# Side-chain replacements in a nanobody against an LprI family protein

The target is a lysozyme inhibitor LprI family protein from Sphingomonadaceae.

Target sequence: MLSALLLLLAQDKPIDCDKDQSQLALNICADEAFQAADAALNRQWGISYARMKALDFSYDKDRREGDRSLGYAPALLESQRAWLKYRGAQCAVEGQYMRGGSGEPMLYSTCMAGLTRDRTNFLAKLLEDR

Starting nanobody, numbered sequentially like the target: QVQLVESGGGSVQAGGSLRLSCAASGNIFGIIFLGWFRQAPGKEREGVAALIYRALLTYYADSVKGRFTVSLDNAKNTVYLQMNSLKPEDTALYYCAANVFTNGLGPLNPAAYNYWGQGTQVTVSA

All structures and binding outcomes here are computed predictions, not measurements.

## L108->T

In the binder's CDR3, L108 lies against target Q21 and hydrogen-bonds to it through the backbone. The threonine mutant ranks higher than the starting design and is carried forward. It keeps these contacts and adds a side-chain hydrogen bond to Q21, which probably outweighs the loss of contact between binder L57 and target A33.

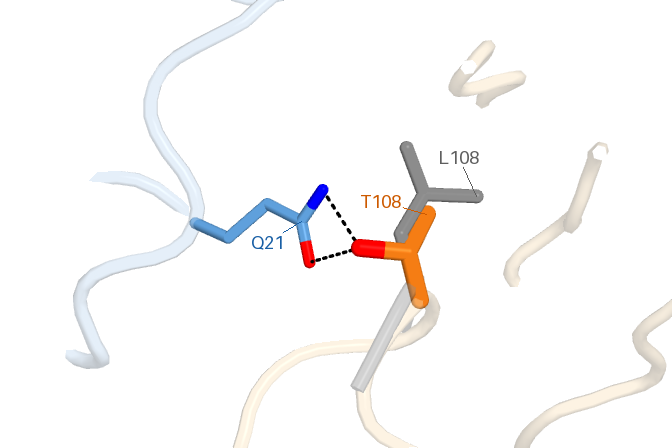
L108->T beside target Q21, with the old side chain gray, the new one orange and target residues blue. Only one of the repeated predictions is pictured each time, with dashes for its possible hydrogen bonds; the text follows the consensus of the predictions, so the two can differ.

## R54->Q

R54, in CDR2, forms a salt bridge with target E94, rests against T110 and C111, and makes a backbone hydrogen bond to R117. Glutamine is predicted to weaken binding greatly. It retains the T110 and R117 contacts and touches G114, but loses C111 and the salt bridge, suggesting that the long, charged side chain matters.

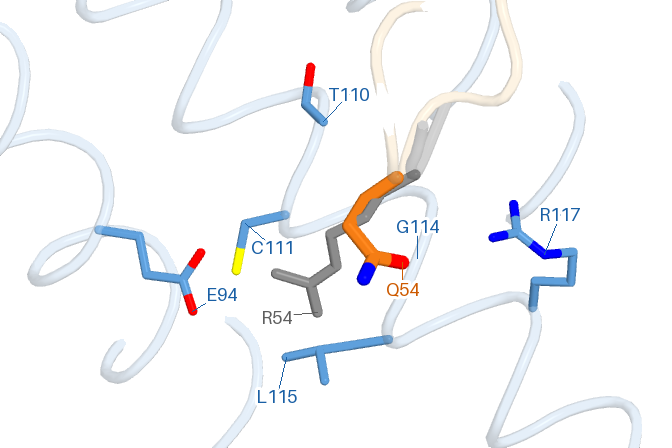
R54->Q among target E94, T110, C111 and R117.

## G106->A

G106, in CDR3, only grazes target Q21. Alanine is predicted to be neutral and is not retained. Its methyl group meets Q21, apparently fitting without adding much.

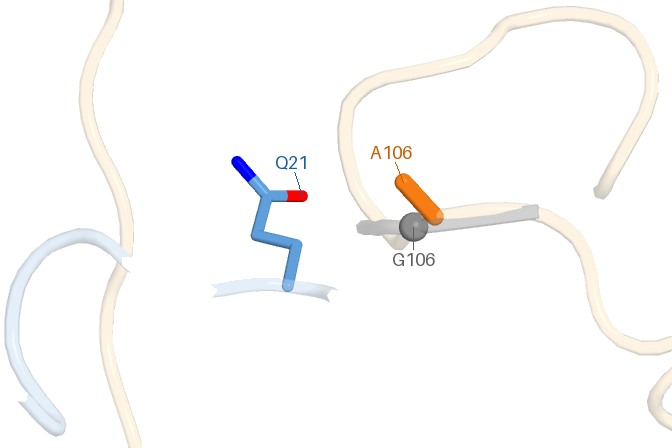
G106->A beside target Q21.

## F33->W/T58->A/Y59->W

F33 in CDR1 contacts target M106. In CDR2, T58 brushes target C17 and D18, while Y59 lies against D18 and Q21. This mutant ranks far below the best design so far and cannot be placed reliably on the target. The bulkier tryptophans may crowd the interface, but no replacement can be blamed individually.

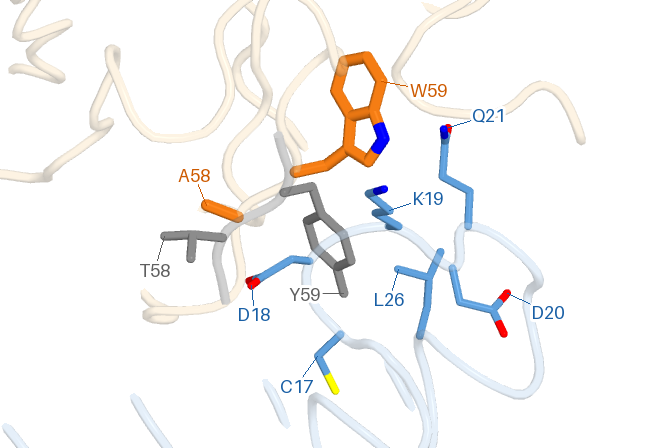
Y59->W and T58->A near target C17, D18 and Q21.

## G106->L

Leucine replaces the binder glycine that skims target Q21. The change is predicted to be severely damaging. L106 contacts Q21, but binder R54 loses target T110. Since alanine is tolerated, the larger side chain may disturb how the nanobody sits.

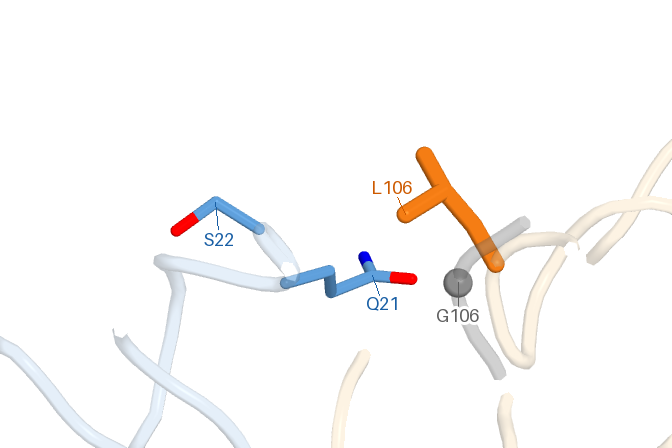
G106->L near target Q21 and S22.

## Y53->I/A55->Y/Y59->Q

Within CDR2, Y53 lightly touches target R117, A55 meets T110, and Y59 contacts D18 and Q21. Replacing them together is predicted to be highly deleterious, and the binding arrangement becomes uncertain. Tyrosine may be too large for the alanine's place against a target helix, although the other replacements could equally contribute.

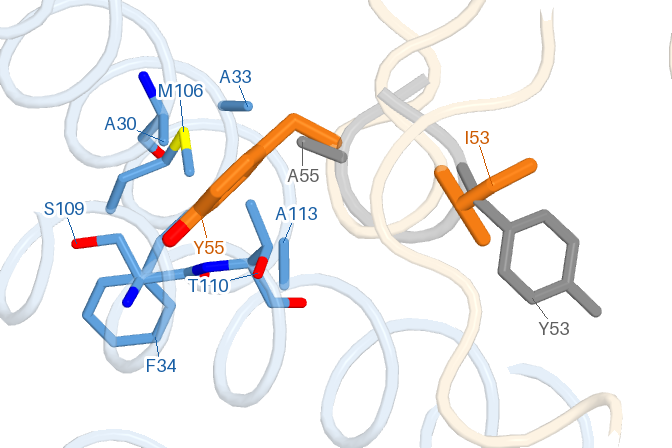
A55->Y and Y53->I, overlaid on the earlier design's pose, near target A30, A33 and T110.

## Y53->E/R54->T/T108->Q

Binder Y53 sits at the edge of target R117, R54 pairs with E94, and T108 hydrogen-bonds to Q21. The mutant ranks much lower, with no dependable model of its contacts. Threonine cannot supply the arginine's salt bridge, a plausible cause that is not isolated here.

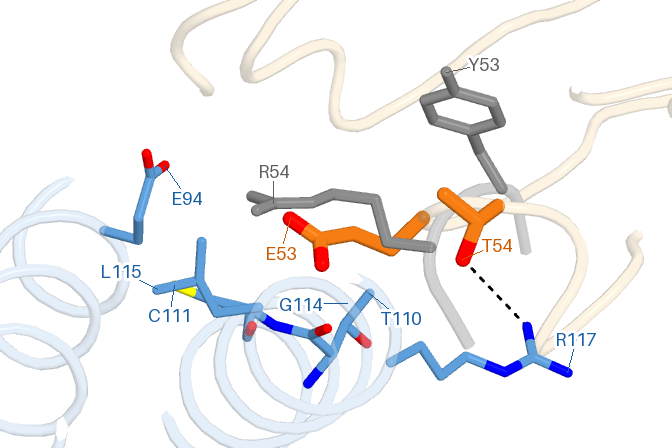
R54->T and Y53->E near target E94, T110 and R117.

## F33->V/R54->Y/G106->S

These replacements affect binder F33 against target M106, R54 against E94, and G106 beside Q21. Predicted binding weakens sharply, and the nanobody's position is unresolved. Losing the positive charge and shrinking the hydrophobic group beside methionine could both be costly.

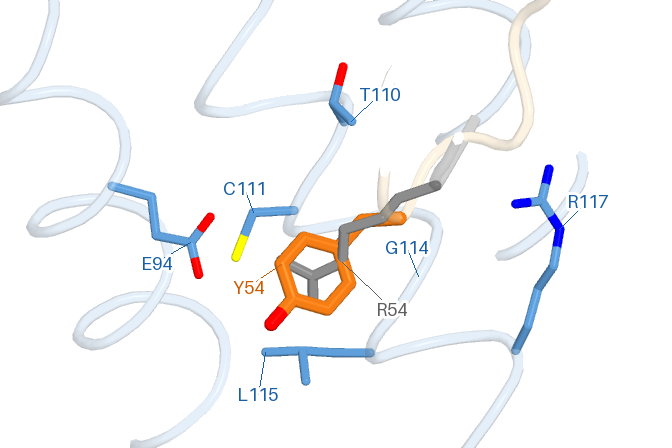
R54->Y among target E94, T110 and C111.

## R54->F/N99->K/T108->L

Binder R54 bridges to target E94 and T108 bonds to Q21, whereas N99 in CDR3 has no persistent partner. The combination is predicted to be very damaging and yields no trustworthy arrangement. Phenylalanine and leucine cannot make the polar side-chain interactions they displace, which may explain the decline.

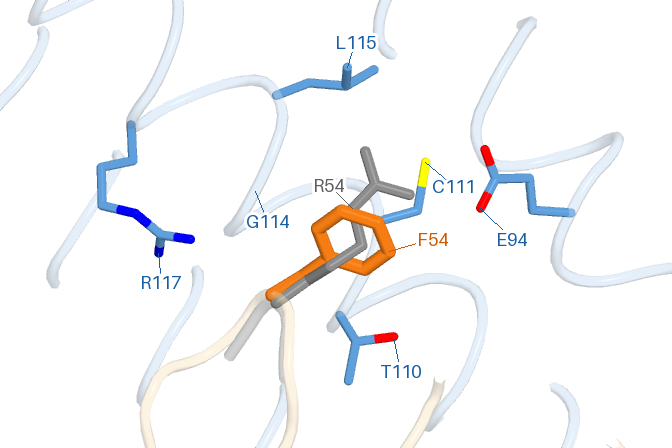
R54->F, overlaid on the earlier design's pose, near target E94, T110 and C111.

## F33->D/R54->K/L56->M

Binder F33 lies against target M106, R54 pairs with E94, and L56 in CDR2 leans on R117. This mutant falls far down the ranking, and its contacts cannot be assigned with confidence. Aspartate is probably a poor neighbor for methionine, so the result does not establish whether lysine alone could stand in for arginine.

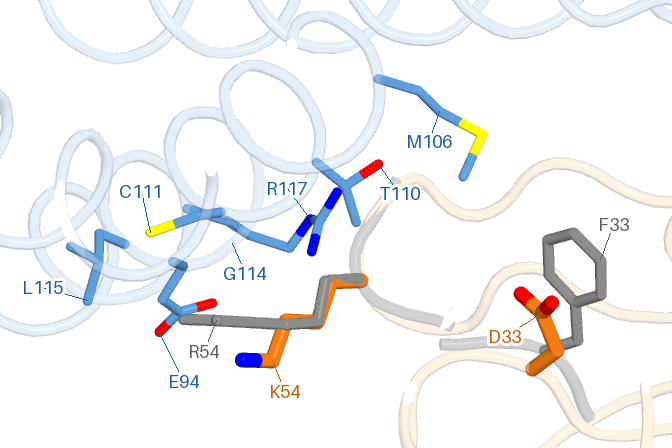
R54->K and F33->D near target E94, M106 and T110.

## F29->Y/I32->L/Y53->R

In CDR1, F29 has no lasting target contact and I32 meets target L107; in CDR2, Y53 grazes R117. The combination is predicted to be advantageous and becomes the best design so far.

Binder Y29 now lies against target E94 and hydrogen-bonds to it, while L32 and R53 preserve their predecessors' contacts. Binder F101 in CDR3 also gains contact with target Y97. The tyrosine hydroxyl, well suited to a carboxylate, is a likely contributor, though its effect is not separated from the others.

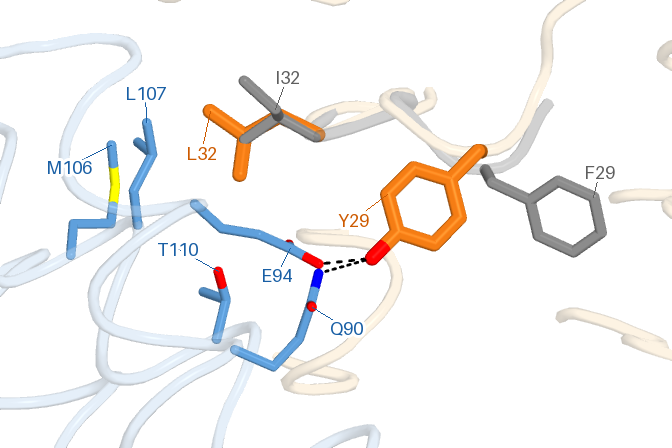
I32->L and F29->Y near target Q90, E94 and L107.

## L56->I/F101->L/G106->D

Binder L56 rests on target R117, F101 meets Y97, and G106 brushes Q21. These replacements are predicted to weaken binding substantially.

The nanobody shifts: I56 contacts target T110, A113 and G114, L101 stays with Y97, and D106 has no stable partner. Binder R53 gains a salt bridge to target E94 and binder L105 reaches M98, but Y29 loses E94 and R54 loses T110. The new interactions apparently fail to compensate for the disrupted ones.

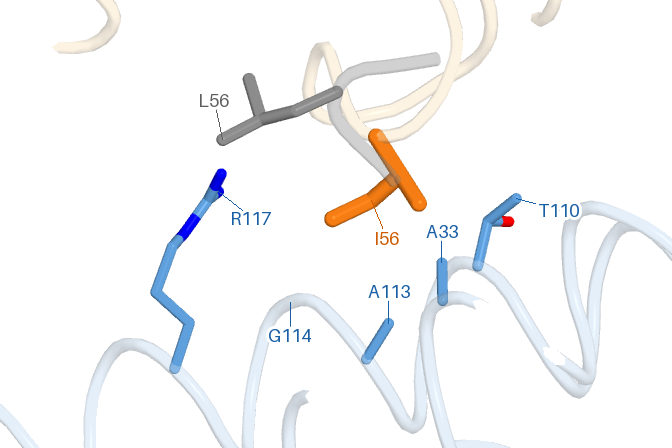
L56->I near target T110, A113, G114 and R117.

## Y29->H/L56->F/G106->S

Binder Y29 hydrogen-bonds to target E94, L56 contacts R117, and G106 lies just beside Q21. The mutant ranks lower than the best design so far. F56 keeps R117, S106 meets Q21 and binder Y59 gains target L26, but H29 makes no sustained contact and R54 loses T110. Histidine may be too short to reach E94, one possible source of the decline.

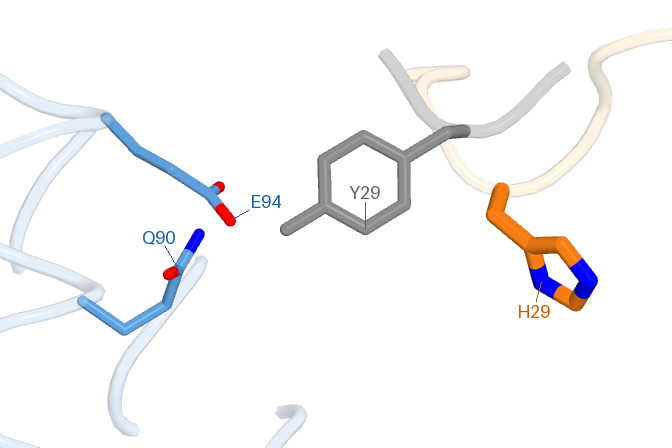
Y29->H near target Q90 and E94.

## G30->F/I52->V/G106->A

G30 in CDR1 has no regular target partner, I52 in CDR2 lightly touches target L26, M106 and T110, and G106 skims Q21. Together the replacements are predicted to strengthen binding, and all are carried forward.

Binder F30 settles against target Y97, V52 still grazes L26 and T110, and A106 meets Q21. Binder A55 also gains target A30, and Y59 gains K19 and L26. Since G106->A alone was neutral in an earlier design, the added aromatic contact is an attractive explanation, but the valine may also help.

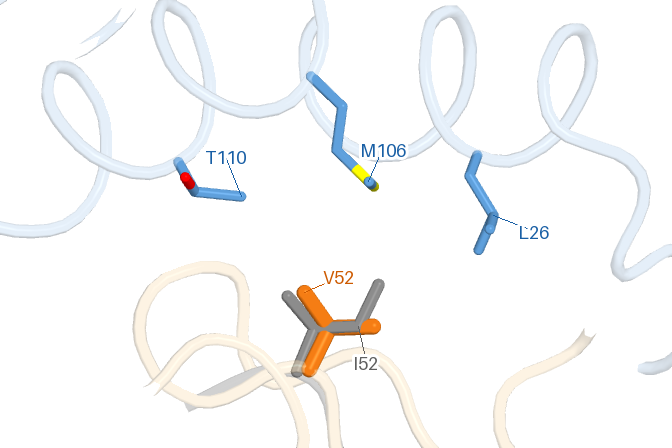
I52->V near target L26, M106 and T110.

## T58->G/T102->A/T108->R

Binder T58 brushes target C17 and D18. In CDR3, T102 now hydrogen-bonds to target Q23 and contacts M98 and M106, while T108 bonds to Q21. The mutant is predicted to be deleterious.

G58 keeps its faint contacts, and A102 touches target M98 and L107 but loses Q23 and M106. R108 stays against Q21, bonding only through the backbone. Removing the threonine hydroxyls probably accounts for some of the loss.

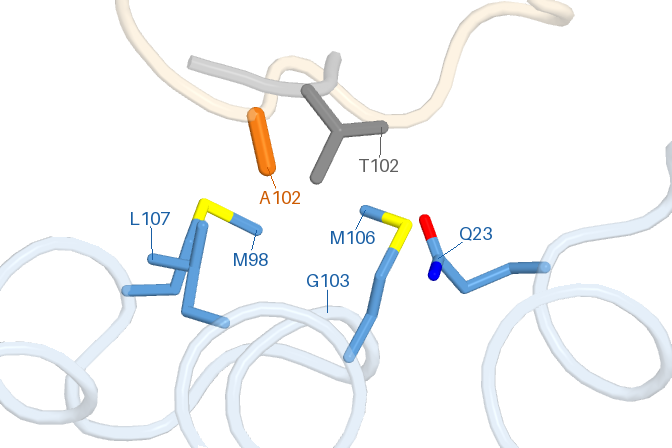
T102->A among target Q23, M98, M106 and L107.

## Y59->L

Binder Y59 spans target D18, K19, Q21 and L26. With leucine here, the design ranks lower.

L59 keeps all but L26. Binder Y60 gains a backbone hydrogen bond with target D18, D62 forms a salt bridge with K19, and A55 trades target A30 for T110. However, R54 loses C111 and T102 loses its bond to Q23. The longer aromatic side chain may help seat the whole interface.

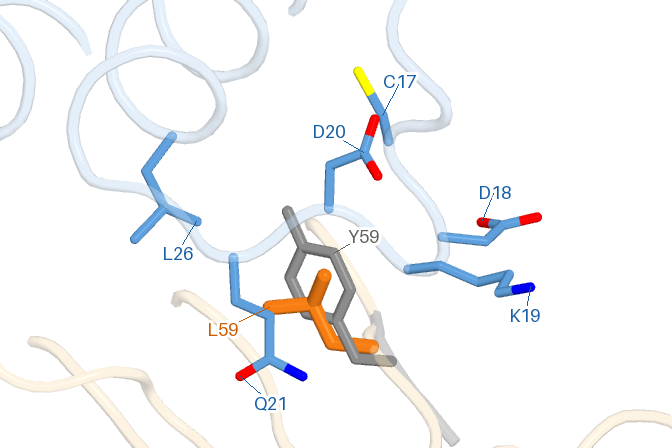
Y59->L near target D18, K19, Q21 and L26.

## Y29->G/R54->I/L57->I

Binder Y29 and R54 both engage target E94, while L57 in CDR2 rests against target C29. The mutant is predicted to be strongly damaging, leaving no reliable binding geometry. Neither glycine nor isoleucine offers a polar side chain to E94, a likely cause, although altered branching at position 57 may contribute.

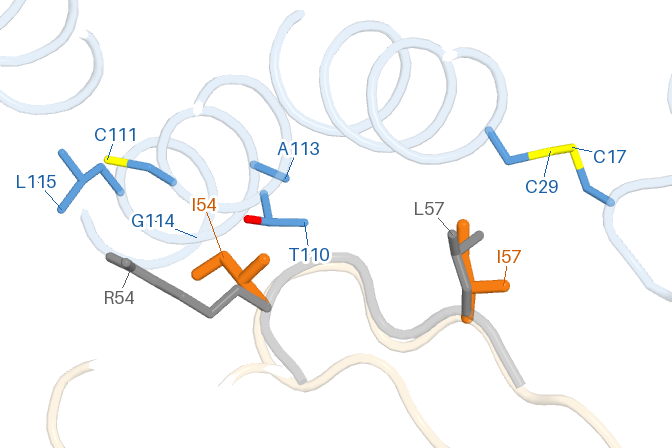
R54->I and L57->I, overlaid on the earlier design's pose, near target C29, T110 and C111.

## The final design and the target's preferences

The best design overall carries F29->Y/G30->F/I32->L/I52->V/Y53->R/G106->A/T108 in place of L108. It ranks far above the starting nanobody, and its interface is modelled with confidence.

Final sequence: QVQLVESGGGSVQAGGSLRLSCAASGNIYFILFLGWFRQAPGKEREGVAALVRRALLTYYADSVKGRFTVSLDNAKNTVYLQMNSLKPEDTALYYCAANVFTNGLAPTNPAAYNYWGQGTQVTVSA

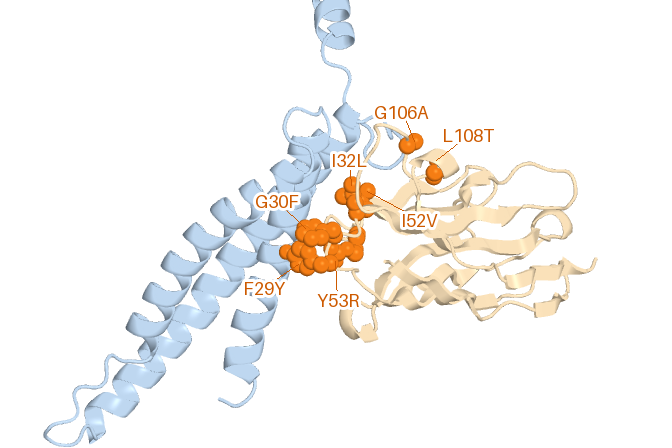
The final complex, with the target pale blue, the binder pale orange and side chains differing from the start shown as orange spheres.

The predictions favor arginine at binder position 54, paired with target E94 and lying along T110 and C111. Every mutant lacking it ranks far lower, although only glutamine is tested alone. At binder position 108 they favor threonine, which offers a hydroxyl to target Q21, and at 59 they favor tyrosine over leucine, reaching from the D18–Q21 loop to L26.

Support is less direct for tyrosine at binder position 29 bonding to E94, threonine at 102 bonding to Q23, and aromatic rings at 30 and 101 against Y97, because these positions change only in combinations. The model also places the binder's hydrophobic L32, F33, L56 and L57 against target L107, M106, R117 and C29, respectively.

The predictions favor keeping binder position 106 small, as glycine or alanine. They argue against bulk there, against removing the polar partners of target E94 and Q21, and against gaining new contacts at the expense of the established ones.